# Fitting a minibinder to ribosome-binding factor A

An isoleucine on the target's last helix lay surrounded by the starting binder's greasy side chains, with a mixed surface of strands, loops and charged helices alongside. The target was ribosome-binding factor A from a Rhodothermaceae bacterium, and the binder had 92 residues. Every structure and outcome here is a model's prediction, untested at the bench.

Target: MSVRTQRVAKLMHREIAGILAREFPDKSMVTVIGARVTRDLSIAYVDVSILVDSTEERQDIFDTLVEHSAAIRKLLAQRIRHQMRAVPSIRFSLDNSQETGRKIDLLLDRIKEQKNNK

Starting binder: DNDEDVEILRIFLEKLEEYLKKREGDEDADLLRKLFEVIKRLVYKYIYEEDNDDDFYELIFLLFAFFIEFYQNGDEDNRERLERIISRAEDL

Folding the sequences together gives this model.
């Protein structure tokens, strides 16, 4: 994975997380767990986690998210048009929860290593 | 980082707190409260301390996601992992 695709993936994560935080109803929480982009930057794959009162609503919210991916892309384009001339299409996936803890451990290791090397 | 990061983090903290209030009276609720306090402290650290970076911001969002997963699907393995993660994050 190139430095350019890694930087774009971090930008996608940050900006999409903000859009979802602002645009979804107060009674639910949709957050971005991870993002990656294709080599040609045409598609961003975004893993989300959804908190709601019932599990049936979780799938309904995810389905709504997928149905509105083009609208979310338009909001993304408005936010980053000064940074990118072409904005990736967004593909959402509902996260497999067992990987989140492992991702946290790896990131904690990285942060600790950076502090020790300073 | 910018005012938008602060706004996003405040929105998520408010949502976590609202869900935490709906849950009382068990061991998992106590652990979720501990995790929430750690997340809140890290958010304030991110907002007010100048040497934090994108990895710290990403960590906070992963902790939000872990809260969500534990809230919905707590079990013994996740409980032990949660306790360890709380301890590790407190050291930051």
């Amino acid at each position: 994975m190139s430095v350019r695709t890694q930087r774009v993936a971090k930008l996608m994560h940050r900006e999409i997380a903000g859009i979802l935080a602002r645009e979804f109803p107060d009674k639910s929480m949709v957050t971005v767990i991870g993002a990656r982009v294709t080599r040609d930057l045409s598609i961003a794959y975004v893993d989300v986690s959804i908190l709601v009162d019932s599990t049936e609503e979780r799938q309904d919210i995810f389905d709504t998210l997928v149905e509105h991916s083009a609208a979310i892309r338009k909001l993304l384009a408005q936010r980053i048009r000064h940074q990118m001339r072409a904005v990736p299409s967004i593909r959402f996936s509902l996260d497999n929860s067992q990987e989140t803890g492992r991702k946290i451990d790896l990131l904690l290791d990285r942060i600790k290593e950076q502090k020790n090397n300073k | 980082d910018n005012d938008e990061d602060v706004e996003i983090l405040r929105i998520f903290l408010e949502k976590l707190e609202e869900y935490l209030k709906k849950r009382e009276g068990d061991e998992d609720a106590d652990l979720l409260r501990k995790l929430f306090e750690v997340i809140k402290r890290l958010v304030y650290k991110y907002i007010y301390e100048e040497d934090n970076d994108d990895d710290f911001y990403e960590l906070i969002f992963l902790l939000f996601a872990f809260f969500i997963e534990f809230y919905q699907n707590g079990d013994e393995d996740n409980r032990e992992r949660l306790e360890r993660i709380i301890s590790r994050a407190e050291d930051l």

Each trial swapped binder residues in the working design, the best so far, and was judged against it.

## The strands and the neighbouring helix

Trial 1 combined Y19→R and A65→R. Y19, on binder helix 1, had touched target K27, L51 and V52; A65, on helix 3, had rested on target I33. Computed binding fell sharply. R19 paired with target D53 and R65 with D95, but binder contacts with target M29 were lost. Arginine was probably too bulky for the alanine's space.

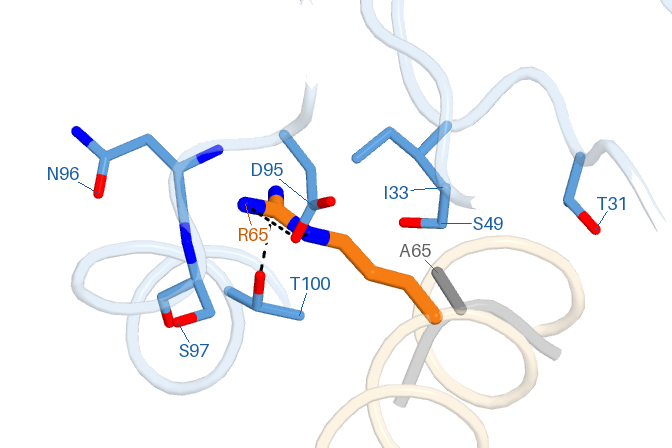
A65→R near target I33, D95 and T100, with the old side chain gray, the new one orange and target residues blue. Each close-up shows one of several predicted models, with close polar atoms joined by dashes; the text counts only contacts that most of the models share.

Trial 2 made F66→M and L92→M. F66 had covered target T100, G101 and I104, while L92, at the binder's tail, met L108. Predicted binding held level. M66 kept only target I104 and M92 added I111, suggesting that these greasy patches accepted flexible substitutes.

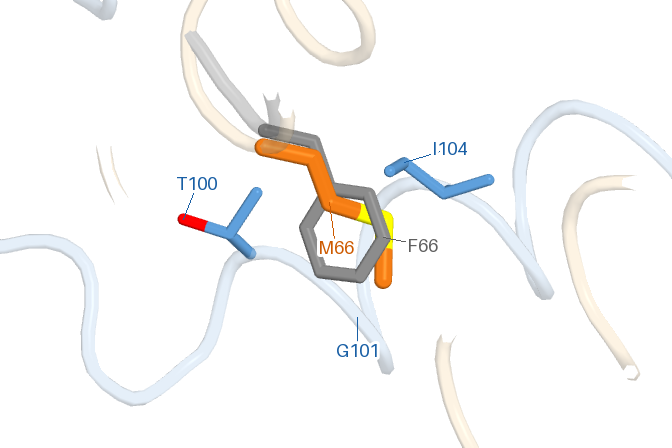
F66→M beside target T100, G101 and I104.

In trial 3, I68→K and E69→Q replaced helix 3 residues lying against target M29 and L51, and S97, respectively. The result was a poorer predicted binder. Both newcomers formed hydrogen bonds, but binder F12 and K15 lost target M29. The polar gains may not have repaid the lost hydrophobic packing.

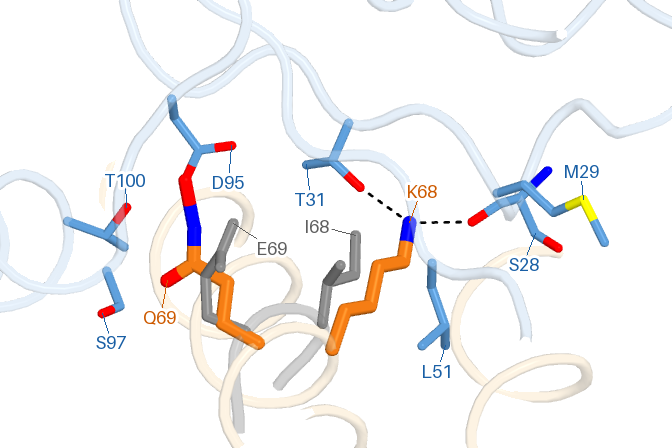
I68→K and E69→Q near target S28, T31, L51, D95 and T100.

Trial 4 brought L59→Y, L62→F and F66→Y to the face opposite the target's last helix. L59 had touched target L107, L108 and I111, L62 had met K103 and I104, and F66 spanned T100 to I104. Computed binding went down. Y59 added target I104 and F62 added I33 and L107, so contact was plentiful; the larger rings perhaps crowded the helices.

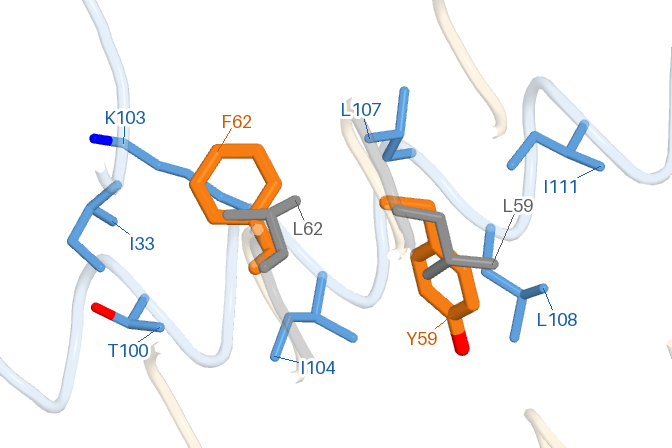
L59→Y and L62→F against target I33, I104, L107 and I111.

Trial 5 tried L59→E, F64→G and E69→R, whose original residues had touched the target's L107–I111 patch, M29 and S97, respectively. Predicted binding was essentially unchanged. The binder shifted, losing target M29, while E59 formed a salt bridge with target R110. New charge pairs may have offset the lost packing.

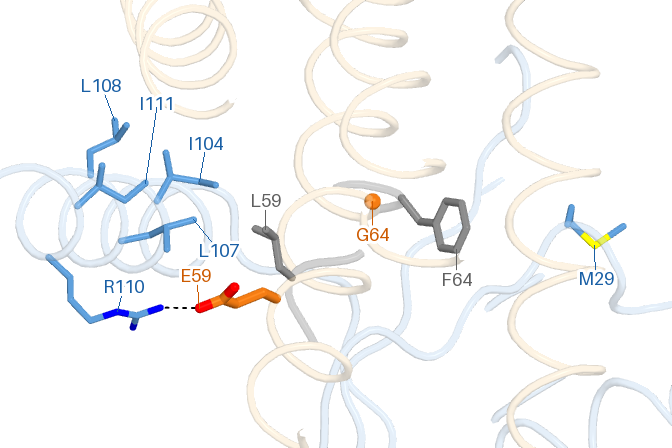
L59→E and F64→G with target M29, L107 and R110.

## The strand edges and loops

Trial 6 paired Y19→Q with A65→S, changing the ring beside target K27, L51 and V52 and the methyl on I33. Computed binding dropped. Q19 retained only target L51, and S65 still touched I33. Either the missing ring or a hydroxyl beside a greasy residue could have been responsible.

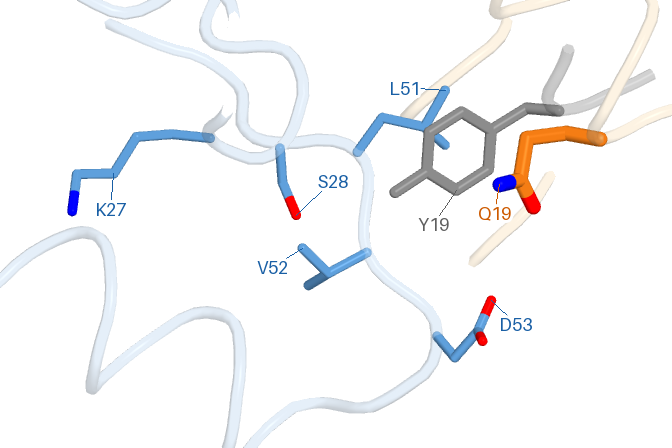
Y19→Q near target K27, L51 and V52.

Trial 7 comprised Y19→K, D54→E and E69→L. Y19 had hydrogen-bonded to target K27's backbone, D54 had paired with R14, and E69 had touched S97. This was neither a better nor a poorer predicted binder. K19 preserved the backbone bond and took over target D53 from binder K22; E54 switched to target K10, and L69 spread over N96, S97 and T100. The ring at 19 thus seemed dispensable in this combination.

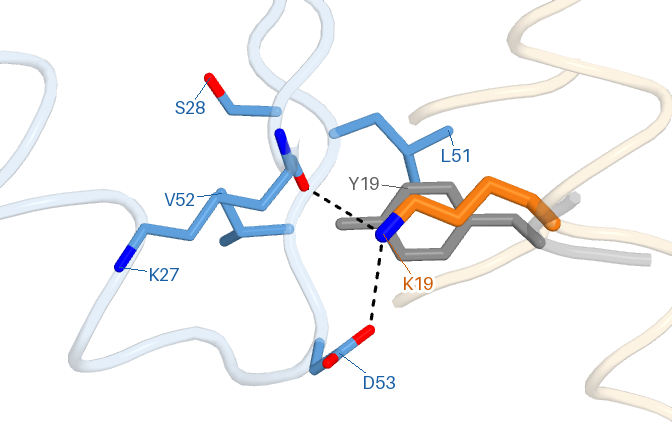
Y19→K with target K27, L51 and D53.

Trial 8 introduced E18→R, F64→Y and A65→R, at residues that had grazed target D26, packed on M29 and rested on I33, respectively. Computed binding plunged. No reliable arrangement of the complex emerged, so contacts could not explain it, though arginine at 65 was shared with trial 1.

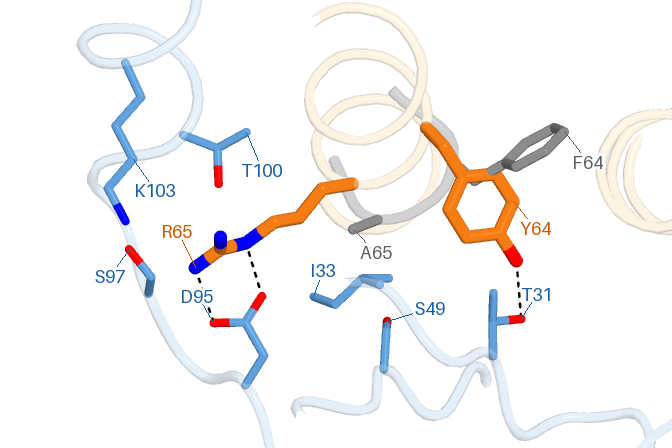
A65→R and F64→Y near target T31, I33 and T100.

Trial 9 made F56→Y and A65→G on helix 3, where F56 had brushed target I111 and A65 sat on I33. Computed binding went up, and this became the working design. Y56 packed on target I111 and hydrogen-bonded to K115, while G65 only skimmed I33 and S49. Glycine usually destabilizes helices, but here it may have allowed a closer fit, consistent with the declines whenever 65 grew.

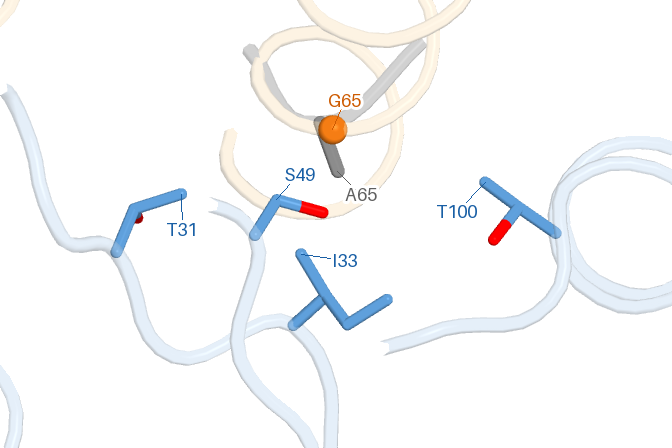
A65→G facing target T31, I33 and S49.

## The central strand and flanking helices

Trial 10 combined D5→E, F12→K and F61→Q. D5 had paired with target R14, F12 had packed on A21, M29 and T31, and F61 on A17. The result was a better predicted binder, and all three swaps were carried forward. E5 kept the salt bridge, Q61 met target H13, and K12 hydrogen-bonded to target T31 and the backbone of S28 and V30. Exposed backbone oxygens suit lysine's amino group, although its contribution was not isolated.

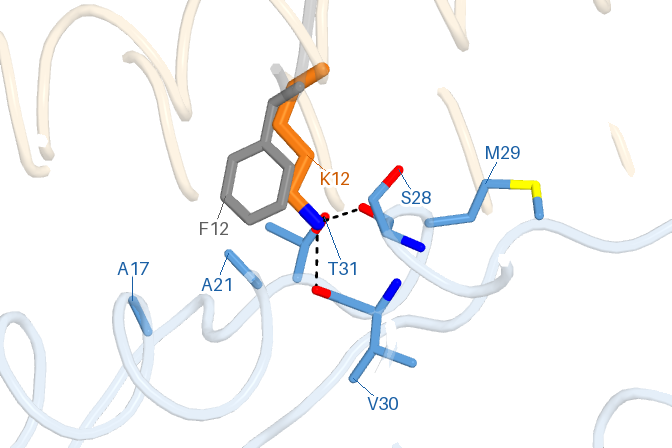
F12→K beside target S28, V30 and T31.

Trial 11 tested Y57→F and L62→N. Y57 had lain on target H13 and R14, and L62 on T100, K103 and I104. Down went computed binding. F57 kept its neighbours, as did N62, which also bonded to target I33's backbone. An amide was probably a poor substitute for leucine beside target I104.

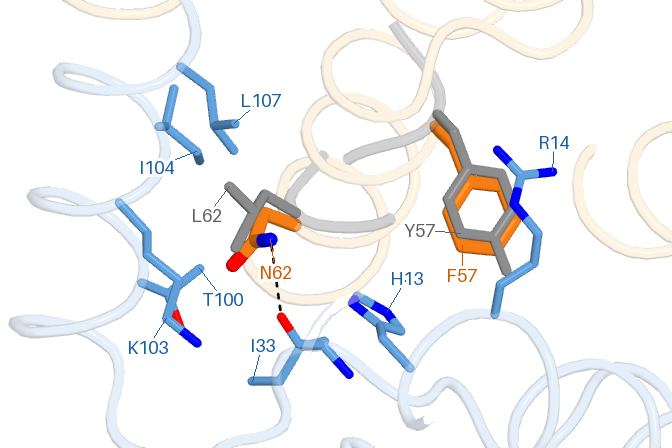
L62→N and Y57→F with target H13, R14, I33 and I104.

Trial 12 made K12→Y, Y57→F and Q72→N. K12 had bonded to target S28, V30 and T31, Y57 had touched H13 and R14, and Q72 had bonded to R58 and the backbone of I50 and V52. A poorer predicted binder resulted. Y12 packed on target A21 and M29 but kept only the V30 bond, F57 lost H13, and N72 scarcely reached its partners. The thinner hydrogen-bond network was a plausible cause.

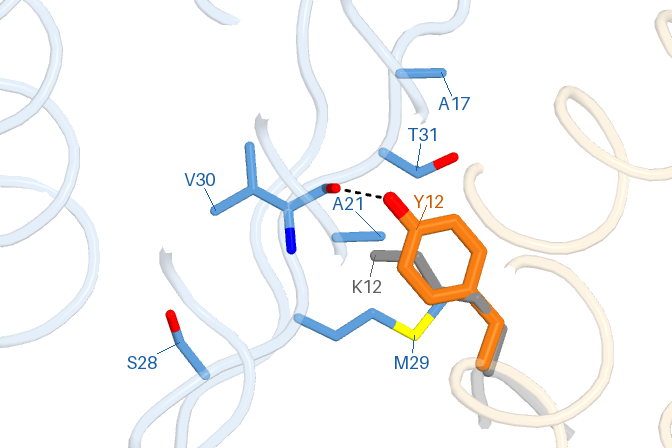
K12→Y near target A21, M29 and V30.

## The charged rim and the last helix

Trial 13 applied E4→D, E58→A and E69→A to glutamates paired with target R79, R110 and R58, respectively. Computed binding stayed about the same. All those salt bridges vanished, suggesting that they contributed little, or that removing E69's charge near target D95 compensated.

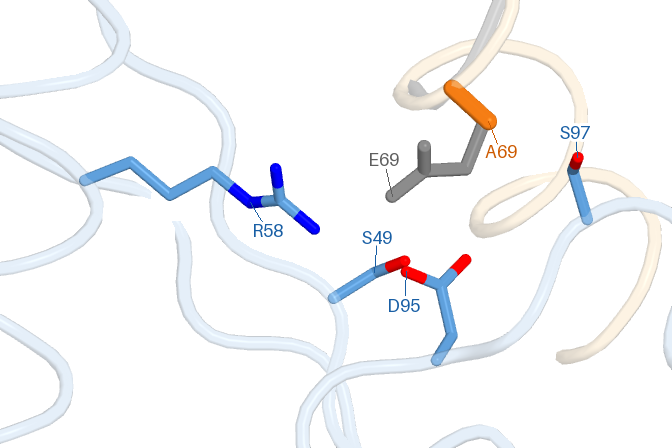
E69→A near target R58, D95 and S97.

Trial 14 joined K12→Y with Y46→E and R81→T. K12 had bonded to the target's S28–T31 stretch, Y46 on helix 2 had grazed R14, and R81 on helix 4 had touched G101. Computed binding fell steeply. Y12 again lost the bonds to target S28 and T31, E46 found no stable partner, and T81 hardly reached G101. The larger drop than in trial 12 hinted at an added cost at 46 or 81.

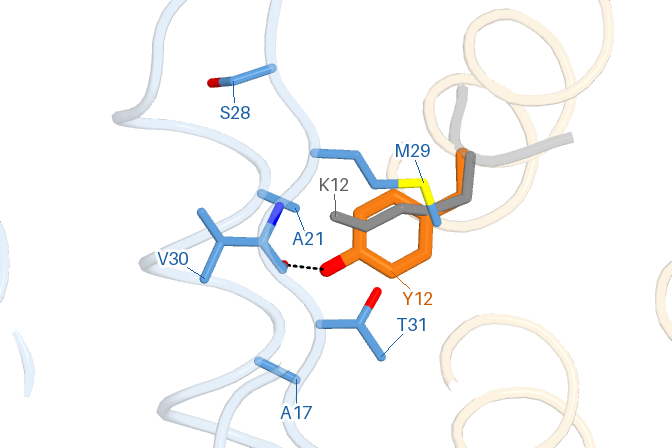
K12→Y with target S28, M29, V30 and T31.

Trial 15 used L16→V, F66→L and E69→N. L16 had brushed target L51, F66 had covered T100 and I104, and E69 had paired with R58 while lying near D95. Computed binding rose, making this the working design. V16 remained marginal, L66 kept target I104, and N69 hydrogen-bonded to D95. Replacing repulsion with a hydrogen bond may have helped, but glutamine made that bond in the poorer trial 3, so the credit belonged to the combination.

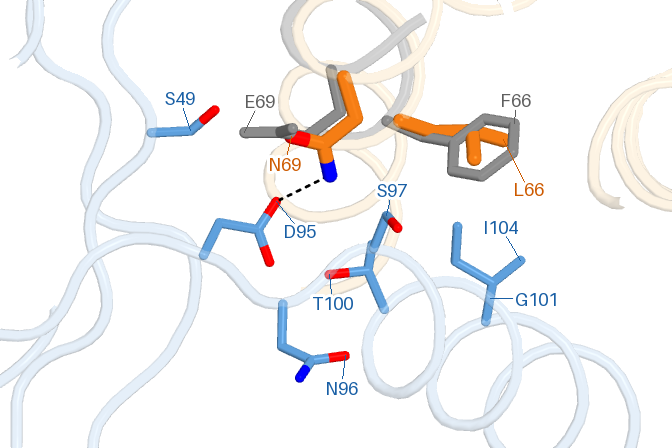
E69→N and F66→L beside target D95, S97 and I104.

Trial 16 paired Y46→F with L62→N. Y46 had hydrogen-bonded to target R14, and L62 had packed on T100, K103 and I104. This was a far poorer predicted binder. F46, lacking the hydroxyl, lost its contact; N62 bonded to target I33's backbone but left T100 and K103. Both losses plausibly mattered.

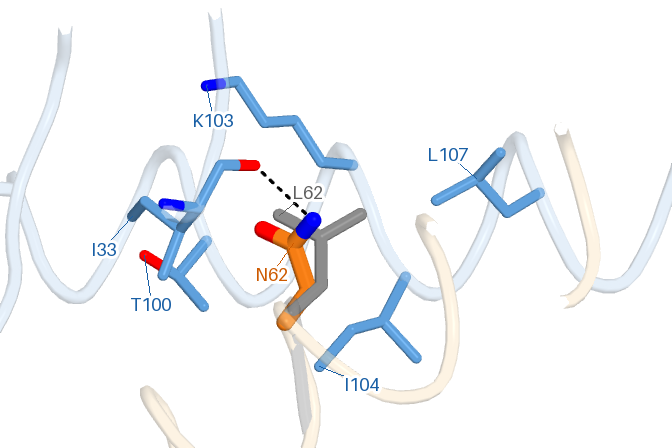
L62→N near target I33, T100, K103 and I104.

## The whole interface

The best design came from trial 15 and was a far better predicted binder than the start, with a confidently modelled interface. It carried D5→E, F12→K, L16→V, F56→Y, F61→Q, A65→G, F66→L and E69→N.

Final binder: DNDEEVEILRIKLEKVEEYLKKREGDEDADLLRKLFEVIKRLVYKYIYEEDNDDDYYELIQLLFGLFINFYQNGDEDNRERLERIISRAEDL

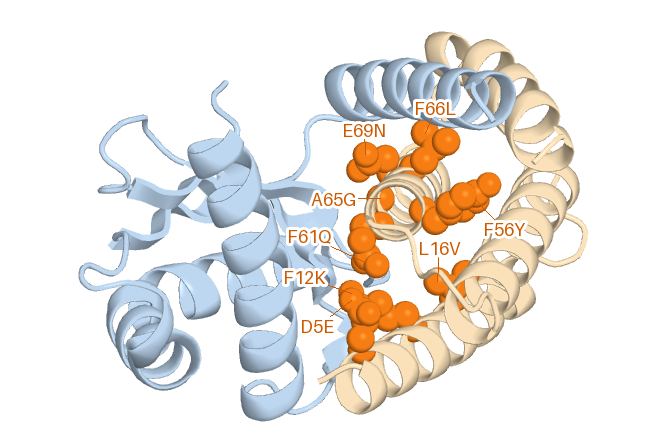
The final complex, with the target pale blue, the binder pale orange and changed side chains as orange spheres.

The predictions favored aliphatic binder residues at 59, 62, 63, 66 and 85 against target I104, L107 and L108, tyrosine at 56 on I111, and isoleucine at 68 on L51. Facing the target's strands, they favored glycine at 65 and hydrogen-bond donors with enough reach, K12 and Q72. Around the edges, binder N69 suited target D95, while E5, Y46 and D54 engaged target R14.

Since swaps always came in groups, these preferences remain inferences. The predictions argued against enlarging 65, placing asparagine at 62, crowding the helix face with rings, returning a ring to 12 or replacing Y46, and they did not reliably reward extra contacts or salt bridges.